A tyrosine sits on one strand of this target, with a glutamate beside it and loops and a helical turn nearby. The protein is the alpha subunit of phenylalanyl-tRNA synthetase from Cytophagales, possibly just one domain of it, and the binder is a nanobody. Every structure and binding change here comes from computation, not the lab.

Target sequence: MKKDINFPQIEDVFVSVVKDDEGWKVYLLNRTDKSLETVMVTSKGYGVKDGKEQKTSVLRHMMPKIEAGEYALVEPIAEEVFHLNNEYWVSFFIDGQLYDKKYIFVPETIIKENLSFIPELKLQGVLHQ

Starting nanobody, numbered straight along the chain: DVQLQESGGGLVQAGGSLRLSCAASGSTNSLSSWGWWRQAPGKEREFVARIYVGGLTLLADSVKGRFTISIDSAENTLALQMNRLKPEDTAVYYCFAQLENRYWGQGTQVTVSS

Does L31F/Y52T make the nanobody stick better? L31 in CDR1 and Y52 in CDR2 have no known partners, because the start cannot be placed reliably on the target. No, predicted binding is worse. The mutant is also unplaced, so contacts offer no explanation.

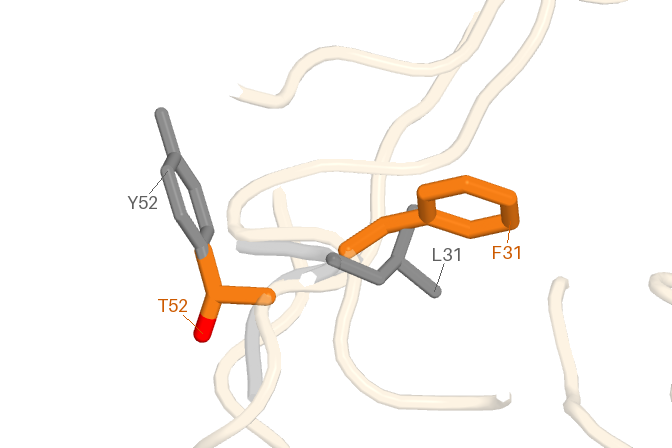
L31F/Y52T with the old binder overlaid on the new pose, old side chains gray and new ones orange; target residues, blue in close-ups, are too distant to appear. Dashes in these pictures mark polar contacts in a single prediction; the text goes by what most predictions agree on, which may be fewer bonds.

Should we expect a boost from Y52N/L58P? Both positions are in CDR2, with no established contacts. No, expect a decline. The mutations remove a ring and constrain the backbone, but without a dependable pose neither can be blamed.

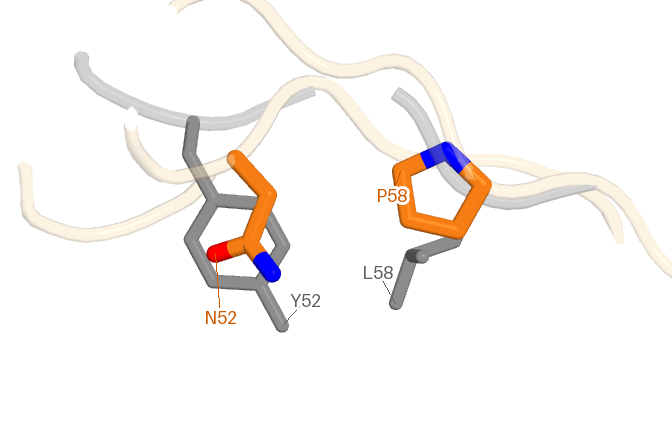
Y52N/L58P, old binder overlaid on the new pose, with no target residue in range.

Does R50Y/R102Y render the binder less effective? It replaces arginines in CDR2 and CDR3 whose partners are unknown. Yes, it is predicted to be less effective. Placement remains uncertain, and the start stays the parent sequence.

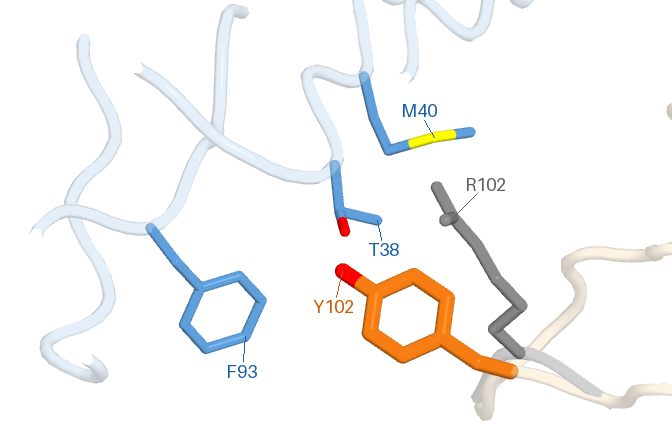
R102Y near target T38, M40 and F93, old binder overlaid on the new pose.

What happens to binding with S32K/Y52F/Q98R? It changes one residue in each CDR, none yet with a defined contact. Predicted binding goes up sharply, and this mutant becomes the parent sequence.

A pose now emerges. K32 hydrogen-bonds to target Y71 and rests against target K122. F52 packs on target G69, P119 and E120, while R98 forms a salt bridge with target E70 and a hydrogen bond to Y71. Long, positive side chains plausibly suit the glutamate and tyrosine, and a ring without its hydroxyl may suit the glycine and proline. No single mutation can claim the gain.

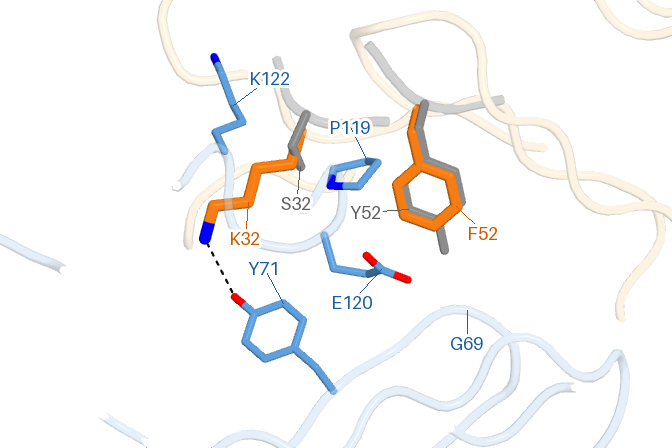
S32K and Y52F with target G69, Y71, P119, E120 and K122.

Is L59I/R98E/R102K favourable or unfavourable? L59 in CDR2 grazes target D33, R98 holds target E70 and Y71, and R102 pairs with target E67 and E70. It is strongly unfavourable in the prediction, and the pose is lost. Putting a negative charge at 98, facing E70, is the likeliest cause, though it is not tested alone.

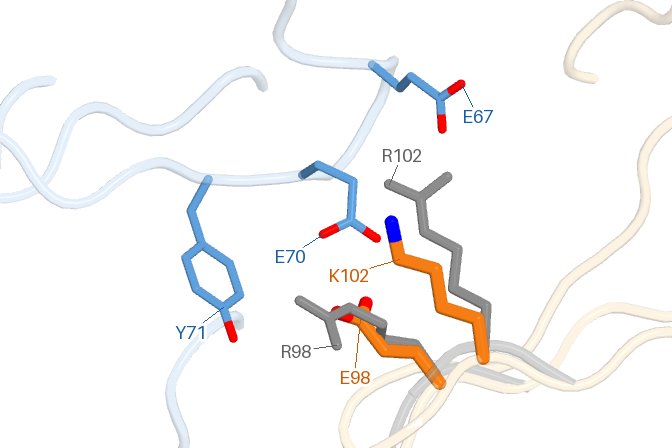
R98E and R102K overlaid on the earlier pose, with target E67, E70 and Y71.

What affinity change should we expect from L56Y? This CDR2 leucine lies against target R31 and P119. A large decrease is predicted. The tyrosine still reaches R31 but no longer P119, which suggests that a long, flat ring fits here less well than leucine's compact branch.

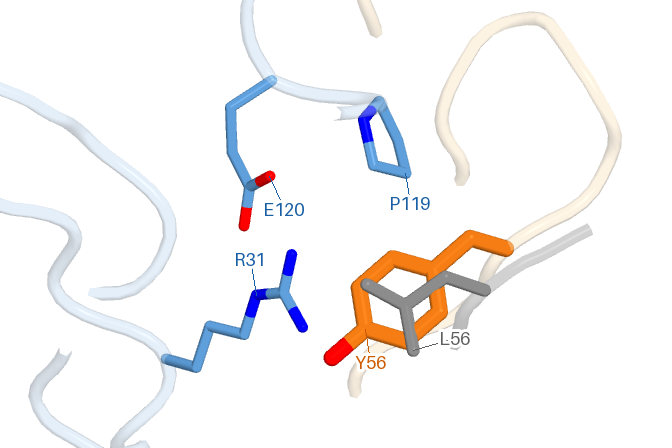
L56Y with target R31, P119 and E120.

Would R50Y on its own improve the parent sequence's grip? R50 hydrogen-bonds to the backbone of target A68, packs on G69 and forms a salt bridge with E70. No, modelled binding is far worse, with no reliable pose. Tyrosine cannot supply the positive charge, so arginine's pairing with E70 and its reach to the backbone probably help anchor the nanobody.

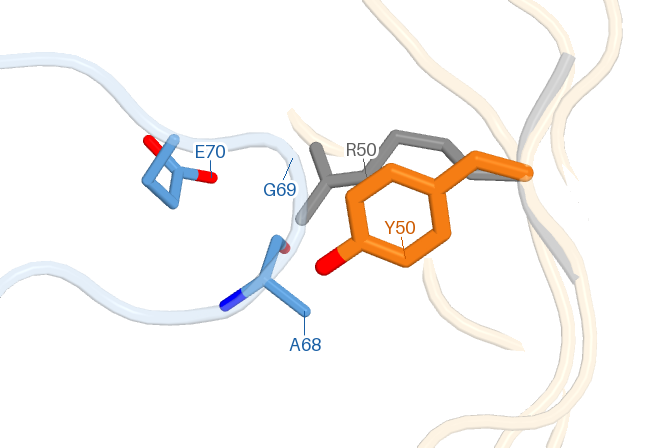
R50Y overlaid on the earlier pose, with target A68, G69 and E70.

Is a boost likely from K32W/F52N/L58W? K32 meets target Y71 and K122, F52 covers target G69, P119 and E120, and L58 leans on target R31. No, expect a steep decline. The mutant has no settled position. It gives up lysine's amine and phenylalanine's broad face while adding bulk, and any of these could be responsible.

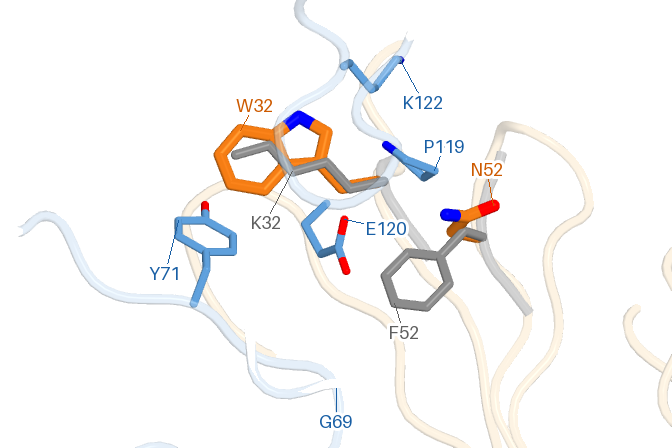
K32W and F52N overlaid on the earlier pose, with target G69, Y71, P119, E120 and K122.

Does L56I/L58H weaken the binder? Both leucines press on target R31, and L56 also touches target P119. Yes, predicted binding is much weaker, and the placement becomes unreliable. Isoleucine branches closer to the backbone and histidine is more polar, so either may spoil the fit along the arginine's side chain.

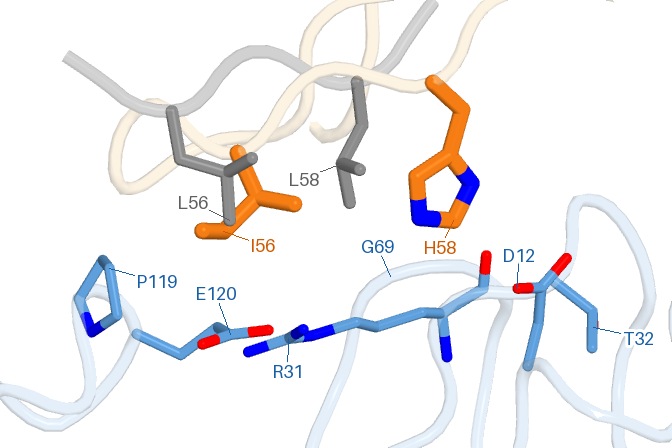
L56I/L58H with target residues including R31, T32 and P119.

Where does binding go with F52L/L56F/L58I? These CDR2 residues together cover target R31, G69, P119 and E120. It goes far down in the model, leaving no trustworthy pose. All the replacements are hydrophobic, so this surface seems to need particular shapes as well as nonpolar chemistry.

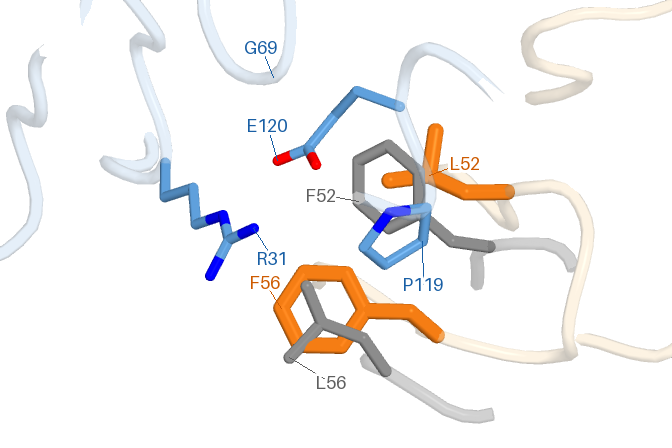
F52L and L56F with target R31, G69, P119 and E120.

Is S30D/V53A favourable for binding? S30 in CDR1 only brushes target K122, and V53 in CDR2 skims target F117 and P119. It is predicted to be favourable, and it becomes the parent sequence.

A53 now packs on target K122, and R98 gains packing against target Y71. The smaller alanine may let the loop settle closer. D30 could add some attraction to K122, but it still only brushes that lysine, and the two mutations cannot be separated.

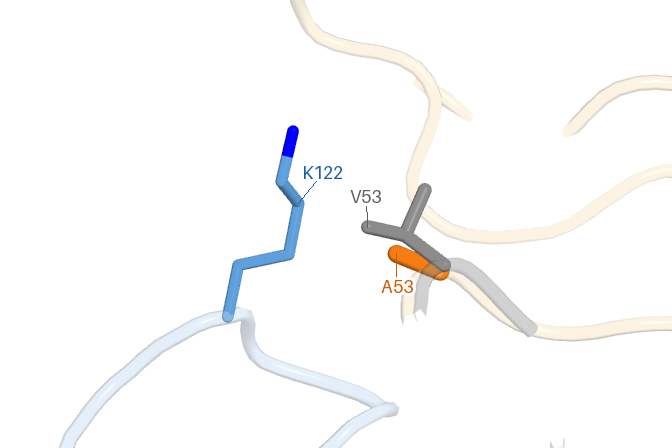
V53A with target K122.

How is affinity expected to change with F52R? The phenylalanine still lies across target G69, P119 and E120. The prediction is a large decrease, and no stable placement survives. Although E120 might seem to invite a positive charge, the position apparently needs a flat, nonpolar face against the glycine and proline.

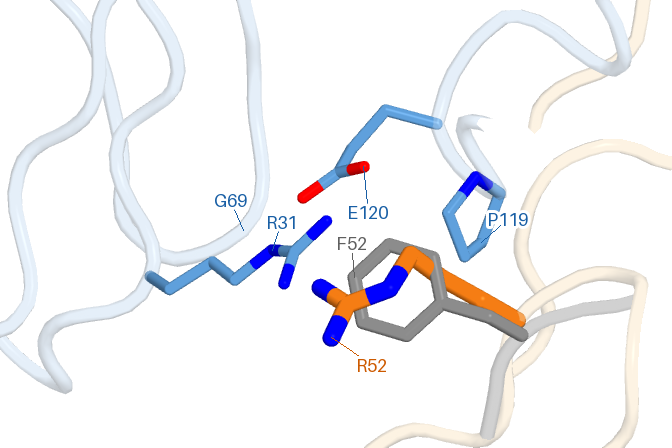
F52R overlaid on the earlier pose, with target R31, G69, P119 and E120.

Does D30S/R50I/F52I help the binder hold on? D30 lightly touches target K122, R50 engages target A68, G69 and E70, and F52 packs on target G69, P119 and E120. No, computed binding is far worse, and the pose dissolves. Isoleucines offer neither the charge at 50 nor the ring at 52, which fits the single mutants there. The effect of D30S cannot be told apart.

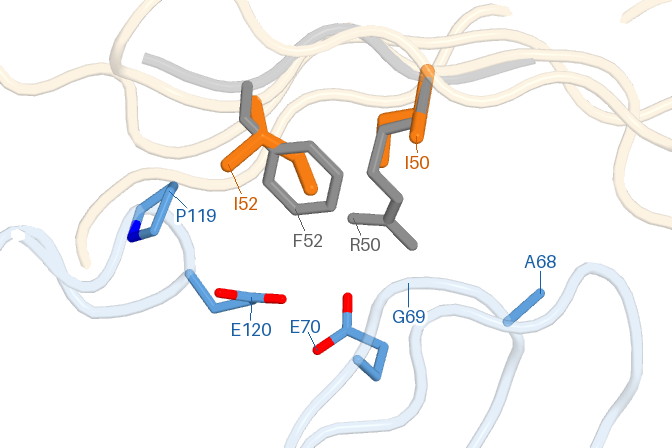
R50I and F52I overlaid on the earlier pose, with target A68, G69, E70, P119 and E120.

Should R102K alone boost binding? This CDR3 arginine forms salt bridges with target E67 and E70 and also packs on E70. Yes, a boost is predicted, and the mutation joins the parent sequence.

The lysine keeps only the bridge to E67, so the contacts do not explain the gain. Perhaps it eases crowding around E70, which binder R50 and R98 already engage. The result also makes R102K a less likely culprit in L59I/R98E/R102K.

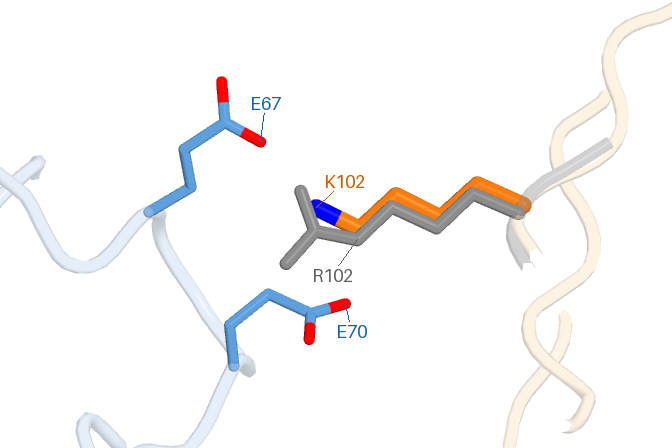
R102K with target E67 and E70.

Does N29Y/G54V/L58E make the binder less effective? N29 in CDR1 makes a backbone hydrogen bond to target K122, G54 in CDR2 grazes target F117, and L58 packs on target R31 and T32. Yes, it is predicted to be far less effective, with no credible pose. Valine may strain a loop that relies on glycine, or glutamate may sit poorly near target D33, but the cause is unresolved.

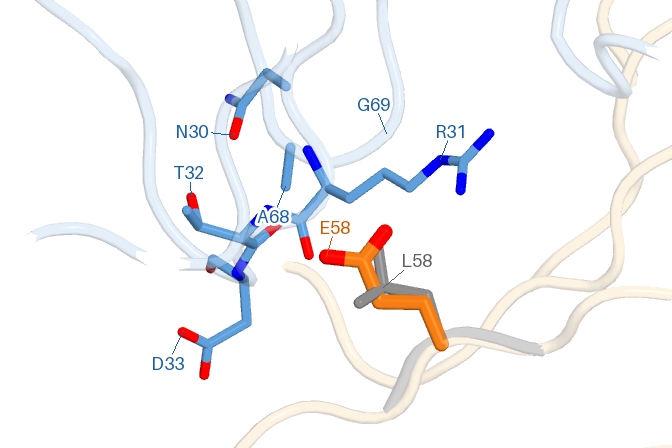
L58E overlaid on the earlier pose, with target residues including R31, T32 and D33.

What becomes of binding with L59V? The leucine makes only glancing contact with target D33. Predicted binding stays about the same, and the parent sequence is kept. Valine has no lasting contact, while R50 picks up a hydrogen bond to the backbone of target G69. Position 59 probably carries little of the interface.

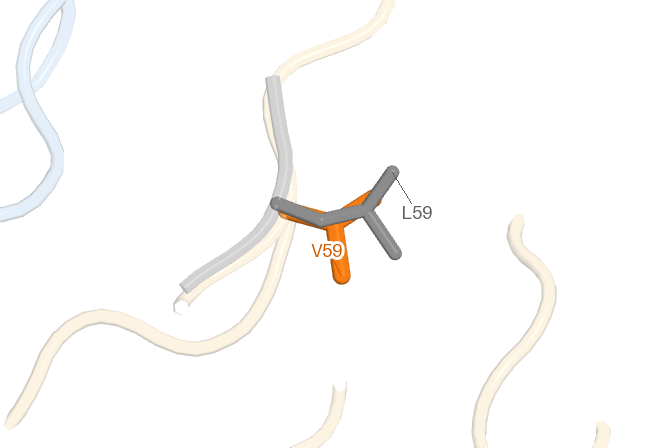
L59V, with no target residue in range.

Is A53V/L56N/F96W favourable or unfavourable? In this parent sequence A53 packs on target F117 and K122, L56 rests on target R31, and F96 in CDR3 just reaches target E70. It is strongly unfavourable in the model, and the mutant cannot be placed with confidence. Extra bulk at 53 or 96, or a polar group at 56, could each disturb the packing.

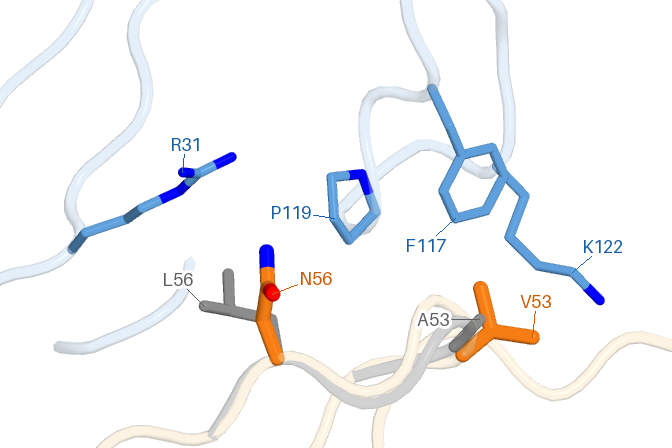
A53V and L56N overlaid on the earlier pose, with target R31, F117, P119 and K122.

The best design overall is S30D/S32K/Y52F/V53A/Q98R/R102K. It is predicted to bind far better than the start, although its modelled interface is only moderately confident.

Final sequence: DVQLQESGGGLVQAGGSLRLSCAASGSTNDLKSWGWWRQAPGKEREFVARIFAGGLTLLADSVKGRFTISIDSAENTLALQMNRLKPEDTAVYYCFARLENKYWGQGTQVTVSS

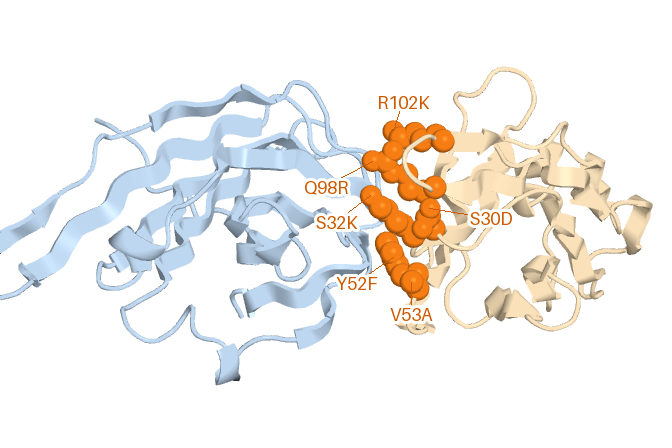
The final complex, target pale blue and binder pale orange, with side chains that differ from the start as orange spheres.

The predictions favor positive side chains facing the target's acidic stretch: arginines at binder positions 50 and 98 for E70, and lysine at 102 for E67. K32 and R98 supply hydrogen bonds to target Y71. Beside them, the preferred packing is phenylalanine at 52 over target G69, P119 and E120, a small residue at 53 by F117 and K122, and leucines at 56 and 58 along R31. Binder N29 and L31 add backbone hydrogen bonds to target K122, and framework F47 rests on target D33 and A68.

The clearest things to avoid, each predicted from a single mutation, are tyrosine at 50 or 56 and arginine at 52. An acid at 98 and replacements at 58 also look risky, though that evidence comes only from combined mutations.